Scientist: This site on the regulatory protein RecX, from an unclassified Chloroflexota bacterium, mixes greasy helical surface with charged side chains. How does a nanobody cover the first without stranding the second away from water?

The target sequence is: MQENSEGLLDNDETILVMVHKRIRKRAGYDLDSEDITRALGELGYPLTEDEVLEGLGHLKREGYIRAFEDTDETVRRNPRIVRYWGLEITPEGAMKAIDLMNQFRYGA

The starting nanobody is: QVQLVESGGGLVQPGGRLRLSCAASGFTPGIMLMQWYRQSPGTERELVAAINIFDDSADYGDSVKGRFTISRDNAKTTVYLEMNSLKPEDTATYYCSAASRRSEYWGRGTQVTVSS

Folding the sequences together gives this model.
């Protein structure tokens, strides 16, 4: 069961950690929402592109990432975002990702 | 739904080796940790090893440090516990677990018996 705290959803947390990981491994290649979806799928997370887009939107709204948006202009009202690209993580986003990862570490 | 299936348990002599496997599927978003726990008769379940699936960092219980290694396969669908220098005290049911901040999921366990 996905739990919703007053802050981030389980999807949001998973996506943020993946963005953080991929930015650290980036070699001059702009990351987009398709890259995040593929990387999550490779780890076994069954998130759809639409679910990833929704989570990236939450993260951007909360100030954890920056990204450019491609929209479907065939929708007259409230055009849907179909892609995020140029993904970057903010200092606040990086700190949150590190905090989330540290919650799963036990003493060495 | 998360499904965890352990295998590789059995009877082994002291000083021997075993490799446990946990086949994982259906990851729930938010899961970031895969773990091995064990339970011996008359004791509470104890953490044996944990691995973070995003960076592969690992942690171990004090009683198994230096003898056991947790790892993941290249496809990231199976988690292993390599057990070396086994002792009678390692006799237990070994459970695979997947954890998020809010939930834990468990396999059914596999029996490891270390005896002459």
């Amino acid at each position: 069961m996905q739990e919703n705290s007053e802050g981030l959803l389980d999807n949001d947390e998973t996506i943020l950690v993946m963005v953080h990981k991929r930015i650290r491994k980036r070699a001059g290649y702009d990351l987009d929402s398709e890259d995040i979806t593929r990387a999550l799928g490779e780890l076994g997370y069954p998130l759809t592109e639409d679910e990833v887009l929704e989570g990236l939107g939450h993260l951007k709204r909360e100030g954890y990432i920056r990204a450019f948006e491609d929209t479907d202009e065939t929708v007259r009202r409230n055009p849907r975002i179909v892609r995020y690209w140029g993904l970057e993580i903010t200092p606040e986003g990086a700190m949150k990702a590190i905090d989330l990862m540290n919650q799963f570490r036990y003493g060495a | 739904q998360v499904q965890l299936v352990e295998s590789g348990g059995g009877l082994v002599q002291p000083g021997g080796r075993l490799r446990l496997s946990c086949a994982a599927s259906g990851f729930t978003p938010g899961i970031m940790l895969m773990q091995w726990y064990r339970q011996s008769p008359g004791t509470e379940r104890e953490l044996v090893a944990a691995i973070n699936i995003f960076d592969d960092s690992a942690d171990y219980g004090d009683s198994v440090k230096g003898r056991f290694t947790i790892s993941r396969d290249n496809a990231k669908t199976t988690v292993y516990l390599e057990m070396n220098s086994l002792k009678p005290e390692d006799t237990a049911t070994y459970y695979c677990s997947a954890a998020s901040r809010r939930s834990e999921y468990w396999g059914r366990g596999t029996q490891v018996t270390v005896s002459s």

Colleague: We can weigh that swap by swap, numbering each chain sequentially rather than by an antibody scheme. All the structures and binding outcomes here are computed, not measured.

Scientist: In the binder's CDR3, R102 forms salt bridges with target D10 and E13 and rests against E3. What does R102->Y do?

Colleague: Predicted binding is reduced, and the candidate has no reliable placement. That acidic patch probably favors a positive charge.

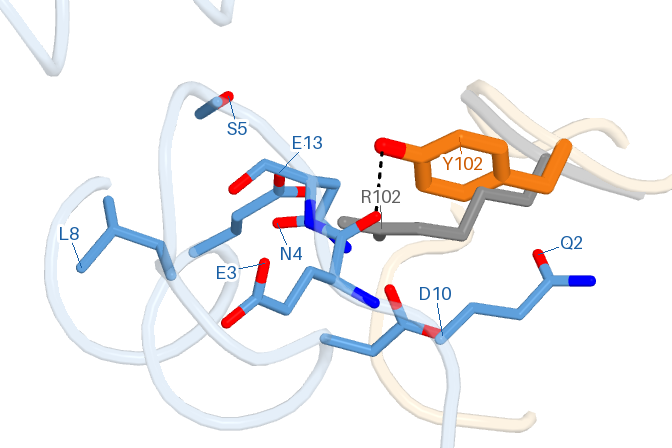
Binder swap R102->Y near target E3, D10 and E13, with the old side chain gray, the new one orange and target residues blue. Dashes in these pictures mark polar contacts in a single prediction; the text counts only contacts that most of the models share.

Scientist: P29, in CDR1, lies against target N11 and L47. What about P29->Y?

Colleague: It comes out behind the start in the prediction, with no dependable pose. Tyrosine may be too bulky there.

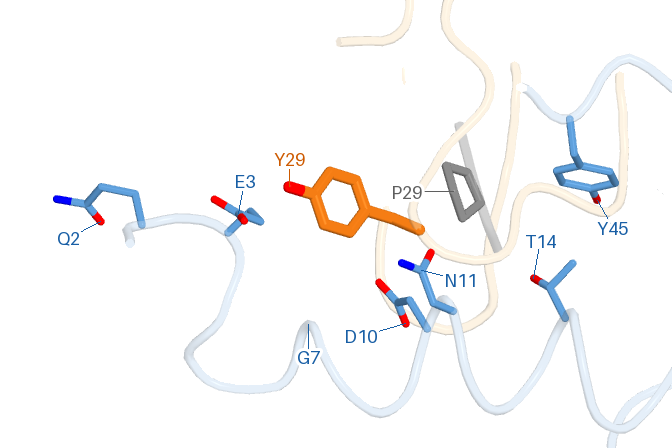
P29->Y near target N11, T14 and Y45.

Scientist: And S103->T, where the CDR3 serine only grazes target M1?

Colleague: Predicted binding is essentially unchanged, so the start remains the current lead. Threonine finds no lasting partner, suggesting a peripheral position, and binder S57 loses its hydrogen bond to target R105.

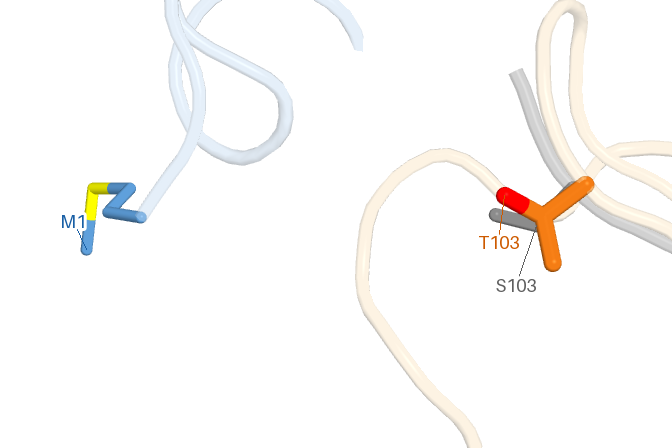
S103->T beside target M1.

Scientist: In CDR2, F54 nestles among target V17, M18, L43, Y45 and M101, with a backbone hydrogen bond to K21. Binder D55 touches target M101 and pairs with R105. What of F54->D with D55->L?

Colleague: Predicted binding is greatly reduced, and no convincing complex emerges. Putting charge in a greasy pocket and removing a salt bridge could both contribute.

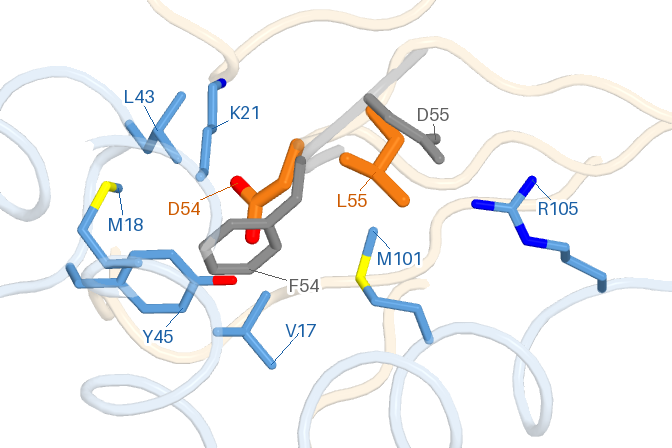
F54->D and D55->L, overlaid on the earlier pose, near target V17, Y45, M101 and R105.

Scientist: Suppose we combine P29->R, beside target N11 and L47, with F54->G in that pocket?

Colleague: The candidate falls far behind in the prediction and cannot be placed reliably. Glycine would leave the pocket empty, though arginine may share the blame.

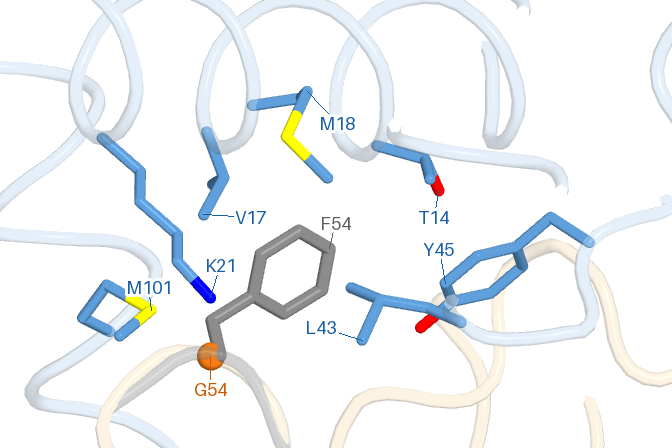
F54->G, overlaid on the earlier pose, among target V17, M18, L43 and Y45.

Scientist: A99 in CDR3 just brushes target F104. How does A99->I fare?

Colleague: Predicted binding is improved, making this the current lead. Isoleucine settles against target F104, probably because its larger hydrocarbon side chain covers ring surface that alanine hardly reaches.

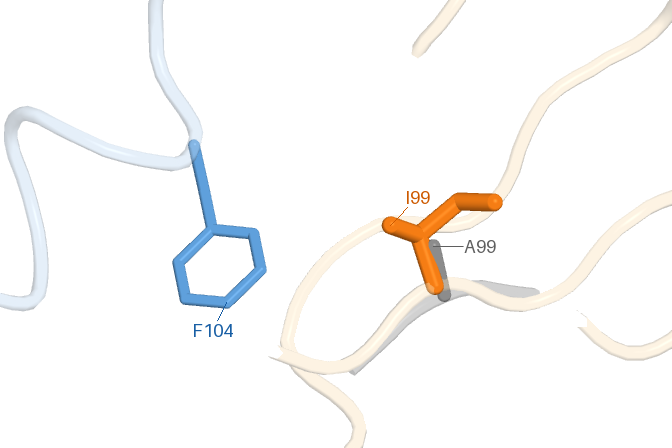
A99->I beside target F104.

Scientist: G30 in CDR1 makes a backbone hydrogen bond to target T14. What happens with G30->S?

Colleague: Predicted binding is sharply reduced, leaving no trustworthy pose. The loop may need glycine's backbone freedom, or lack room for a side chain so near the helix.

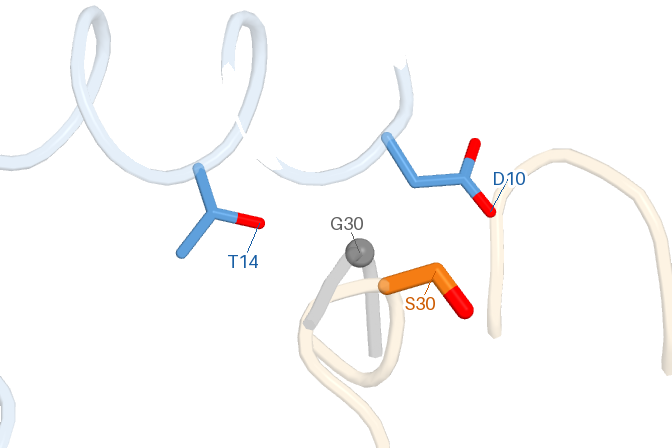
G30->S near target D10 and T14.

Scientist: In the current lead, binder F54 also reaches target L40 in its pocket. What about F54->S alone?

Colleague: It comes out far behind in the prediction, with no settled placement. This isolates the position, and suggests that a small polar group cannot replace the buried ring.

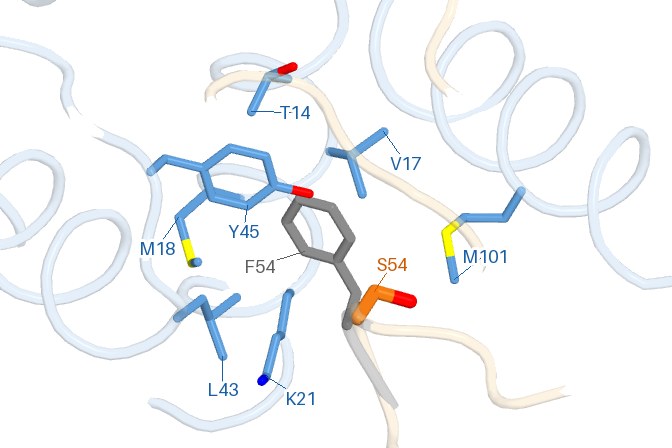
F54->S, overlaid on the earlier pose, among target V17, M18, Y45 and M101.

Scientist: Binder D55 pairs with target R105, while S100 in CDR3 skims target F104. And D55->Q with S100->W?

Colleague: Together they reduce predicted binding, and the pose is uncertain. Either the lost charge pairing or tryptophan's bulk could be responsible.

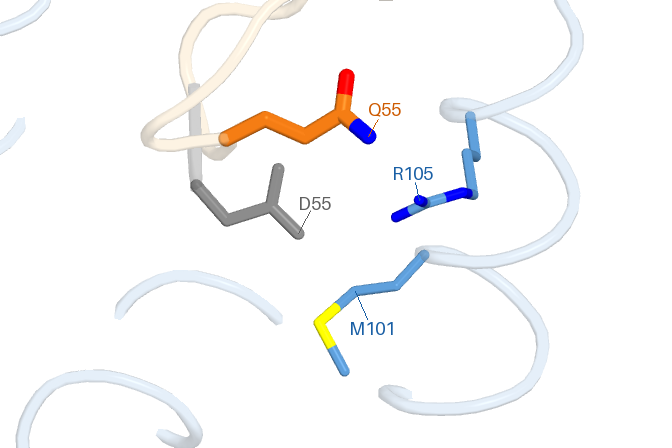
D55->Q near target M101 and R105.

Scientist: Take G30->Q, at the backbone contact with target T14, plus F54->L in the greasy pocket.

Colleague: Predicted binding is heavily reduced, without a credible pose. Leucine may fill the pocket less well, but losing the glycine is already costly by itself, so leucine cannot be judged separately.

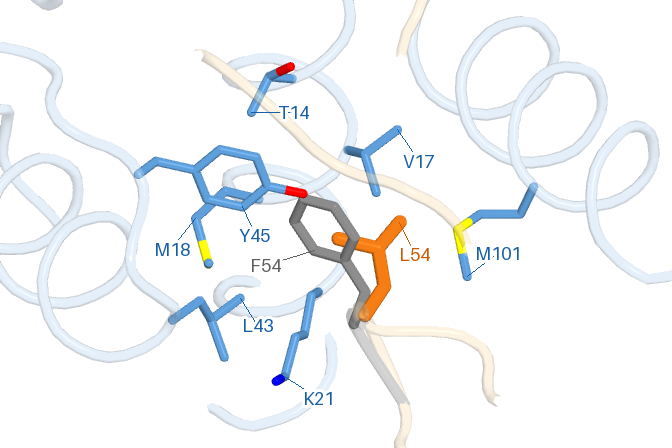
F54->L, overlaid on the earlier pose, among target T14, V17, M18 and Y45.

Scientist: M32 in CDR1 lies against target E13, V17 and F104. What does M32->F give?

Colleague: It comes out ahead in the prediction and becomes the current lead. Phenylalanine keeps those neighbors and adds target T14, so a rigid ring plausibly fills the space between helices better. In the binder's framework, K76 gains contact with target L43, while T77 leaves target G44.

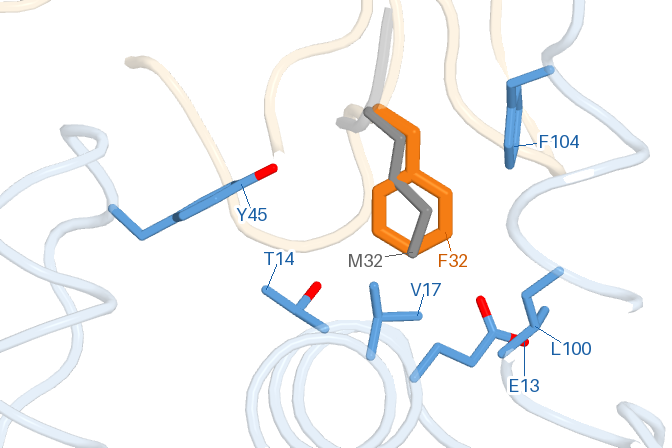
M32->F among target E13, T14, V17 and F104.

Scientist: F27 in CDR1 leans on target Y45, which also lines the pocket holding binder F54. How about F27->W with F54->S?

Colleague: That pair lands far behind in the prediction, with no reliable complex. The serine could account for it alone, so we learn little about tryptophan.

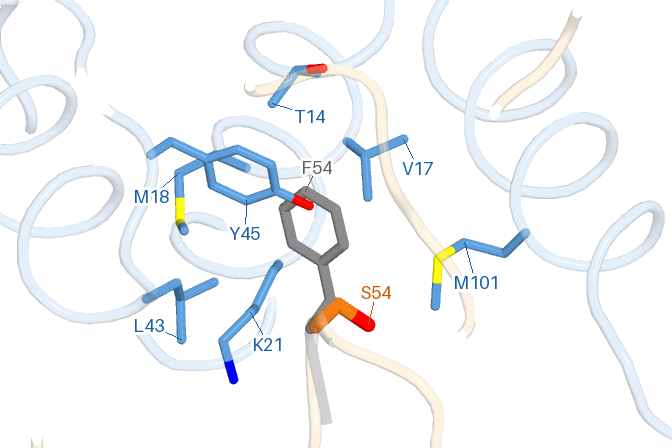
F54->S, overlaid on the earlier pose, near target M18, L43 and Y45.

Scientist: Binder R101, in CDR3, has a salt bridge to target E13. What follows from R101->T?

Colleague: Predicted binding is reduced. Threonine hydrogen-bonds to target E13 and touches F104, which apparently does not repay the lost charge pairing in this candidate.

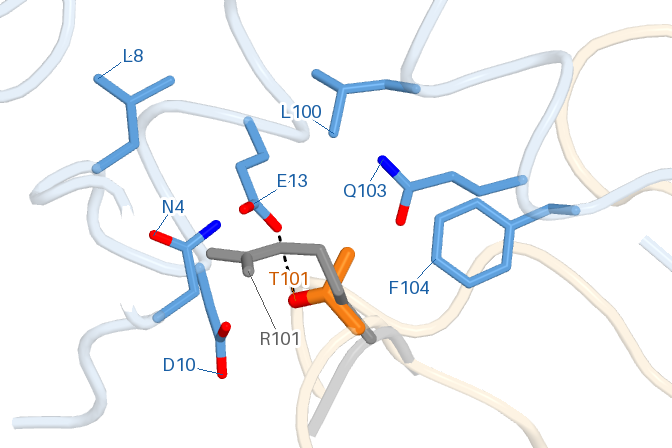
R101->T near target E13, Q103 and F104.

Scientist: F54->Y adds a hydroxyl to the ring surrounded by target T14, V17, M18, L43, Y45 and M101. What is the effect?

Colleague: Predicted binding is greatly reduced, and no dependable pose remains. The pocket may offer that hydroxyl neither space nor a suitable hydrogen-bond partner.

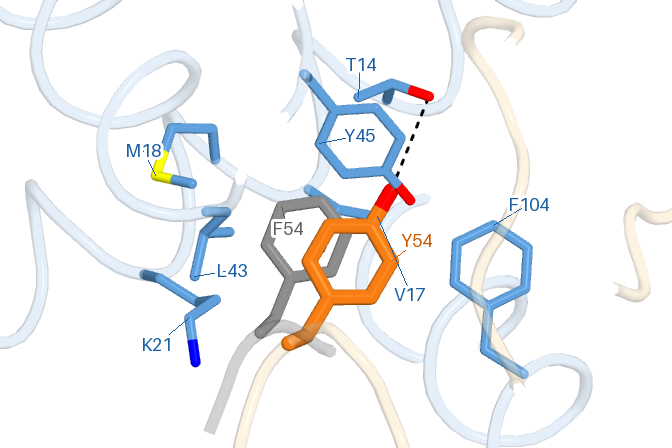
F54->Y among target V17, M18, L43 and Y45.

Scientist: N52 in CDR2 makes only glancing contact with target M101. And N52->H?

Colleague: Predicted binding is improved, and histidine joins the current lead. It rests against target F104 and R105, while binder F54 picks up target L40. The flat, polar ring probably suits this border between aromatic and charged surface.

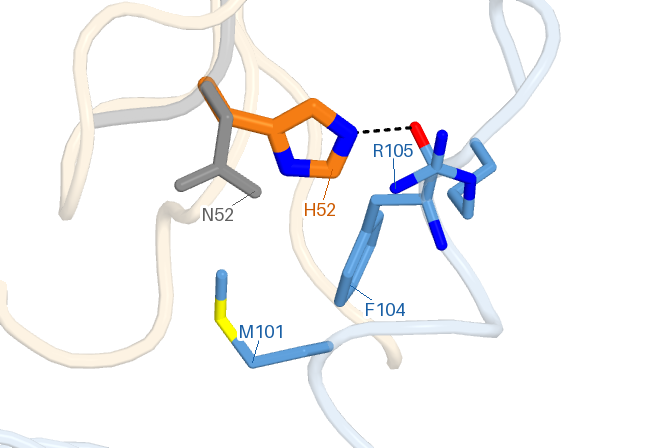
N52->H near target M101, F104 and R105.

Scientist: Binder P29 now touches target N11, T14 and L47. What does P29->A do?

Colleague: The prediction puts it far behind. Alanine keeps target N11 and T14 but loses L47, and binder F32 loses target L100. Looser packing may outweigh the salt bridge and hydrogen bond that binder D55 and S57 gain with target R105.

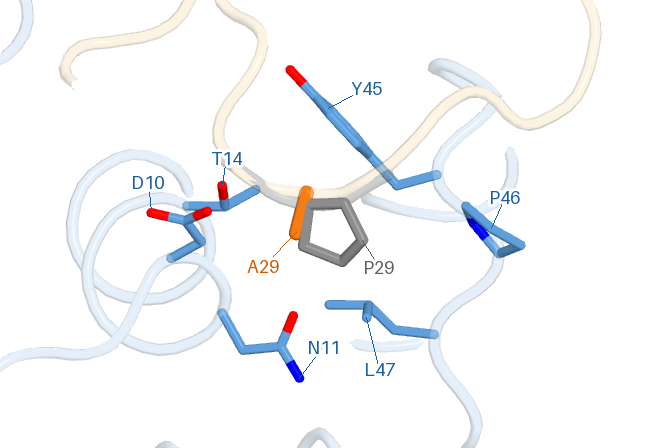
P29->A near target N11, T14 and L47.

Scientist: What about P29->A together with R101->T? The proline has those same neighbors, and the arginine pairs with target E13 while lying against Q103 and F104.

Colleague: This candidate comes out ahead in the prediction, and both swaps enter the current lead, although each falls behind when tried singly. A29 now holds target N11, T14 and L47. Binder T101 hydrogen-bonds to target E13 and touches F104, while binder F32 again loses target L100. Two smaller side chains may let the loops settle differently, but the contacts do not fully explain the reversal. The lone threonine candidate also lacks binder H52.

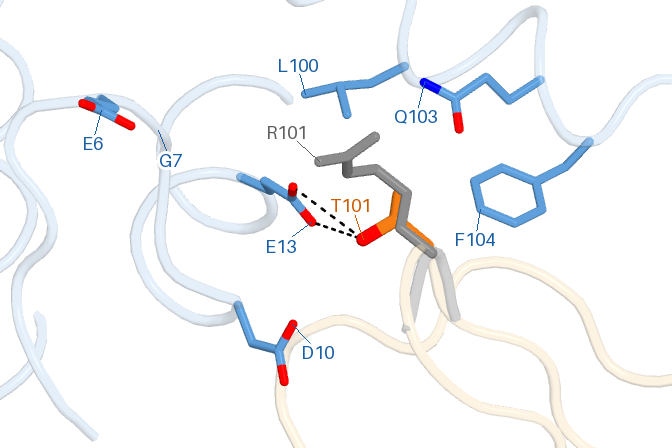
R101->T beside target D10, E13 and F104.

Scientist: Binder D55 now only grazes target K21, and binder S103 has no stable partner. What of D55->E with S103->T?

Colleague: Predicted binding is about the same, so neither is kept. Glutamate reaches target M101 and forms a salt bridge with R105, threonine stays unengaged, and binder I53 gains target L43. A charge pair at the rim may earn little because water competes for it.

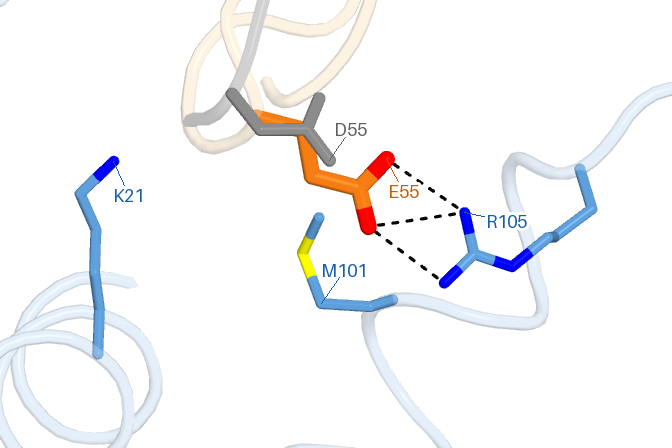
D55->E near target K21, M101 and R105.

Scientist: And A29->N, where the alanine sits against target N11, T14 and L47?

Colleague: Predicted binding is strongly reduced. Asparagine hydrogen-bonds to target N11 and touches D10 and L47, but loses T14. A close fit seems to matter more here than an added polar bond.

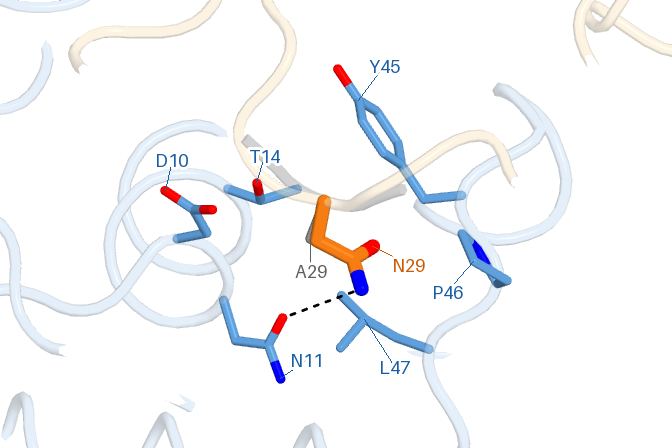
A29->N among target D10, N11, T14 and L47.

Scientist: Which design is best overall?

Colleague: The one carrying P29->A, M32->F, N52->H, A99->I and R101->T. It comes out far ahead of the start in the prediction, with a confidently modelled interface.

Its sequence is: QVQLVESGGGLVQPGGRLRLSCAASGFTAGIFLMQWYRQSPGTERELVAAIHIFDDSADYGDSVKGRFTISRDNAKTTVYLEMNSLKPEDTATYYCSAISTRSEYWGRGTQVTVSS

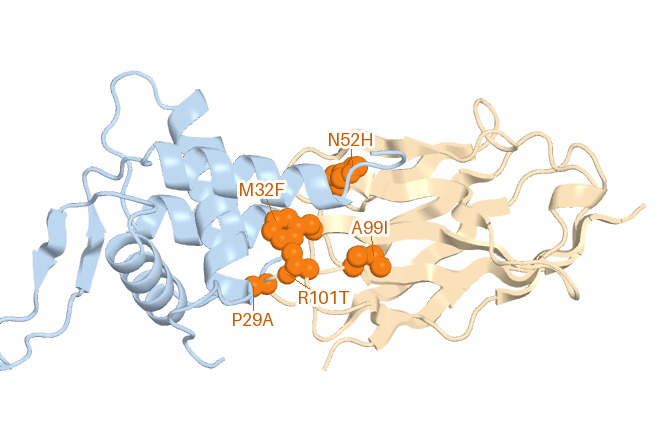
The whole final complex, with the target pale blue, the binder pale orange and side chains that differ from the start as orange spheres.

Scientist: So what does this target want from a binder?

Colleague: The predictions favor phenylalanine at binder position 54, in the pocket lined by target V17, M18, L40, L43, Y45 and M101. They also favor surrounding target F104 with an aromatic ring at binder position 32, a branched hydrophobic side chain at 99 and histidine at 52, which in the final model hydrogen-bonds to that residue's backbone. Near target T14, they prefer glycine at binder position 30 and a compact nonpolar residue at 29, with alanine favored only alongside threonine at 101. Arginine at binder position 102 complements target D10 and E13.

They argue against small or polar replacements for binder F54, even tyrosine, against a side chain at 30, against bulky or polar groups at 29, and against trading the charge at 102 for a ring. An extra hydrogen bond or salt bridge does not by itself improve predicted binding, and a swap that falls behind alone can still come out ahead in combination.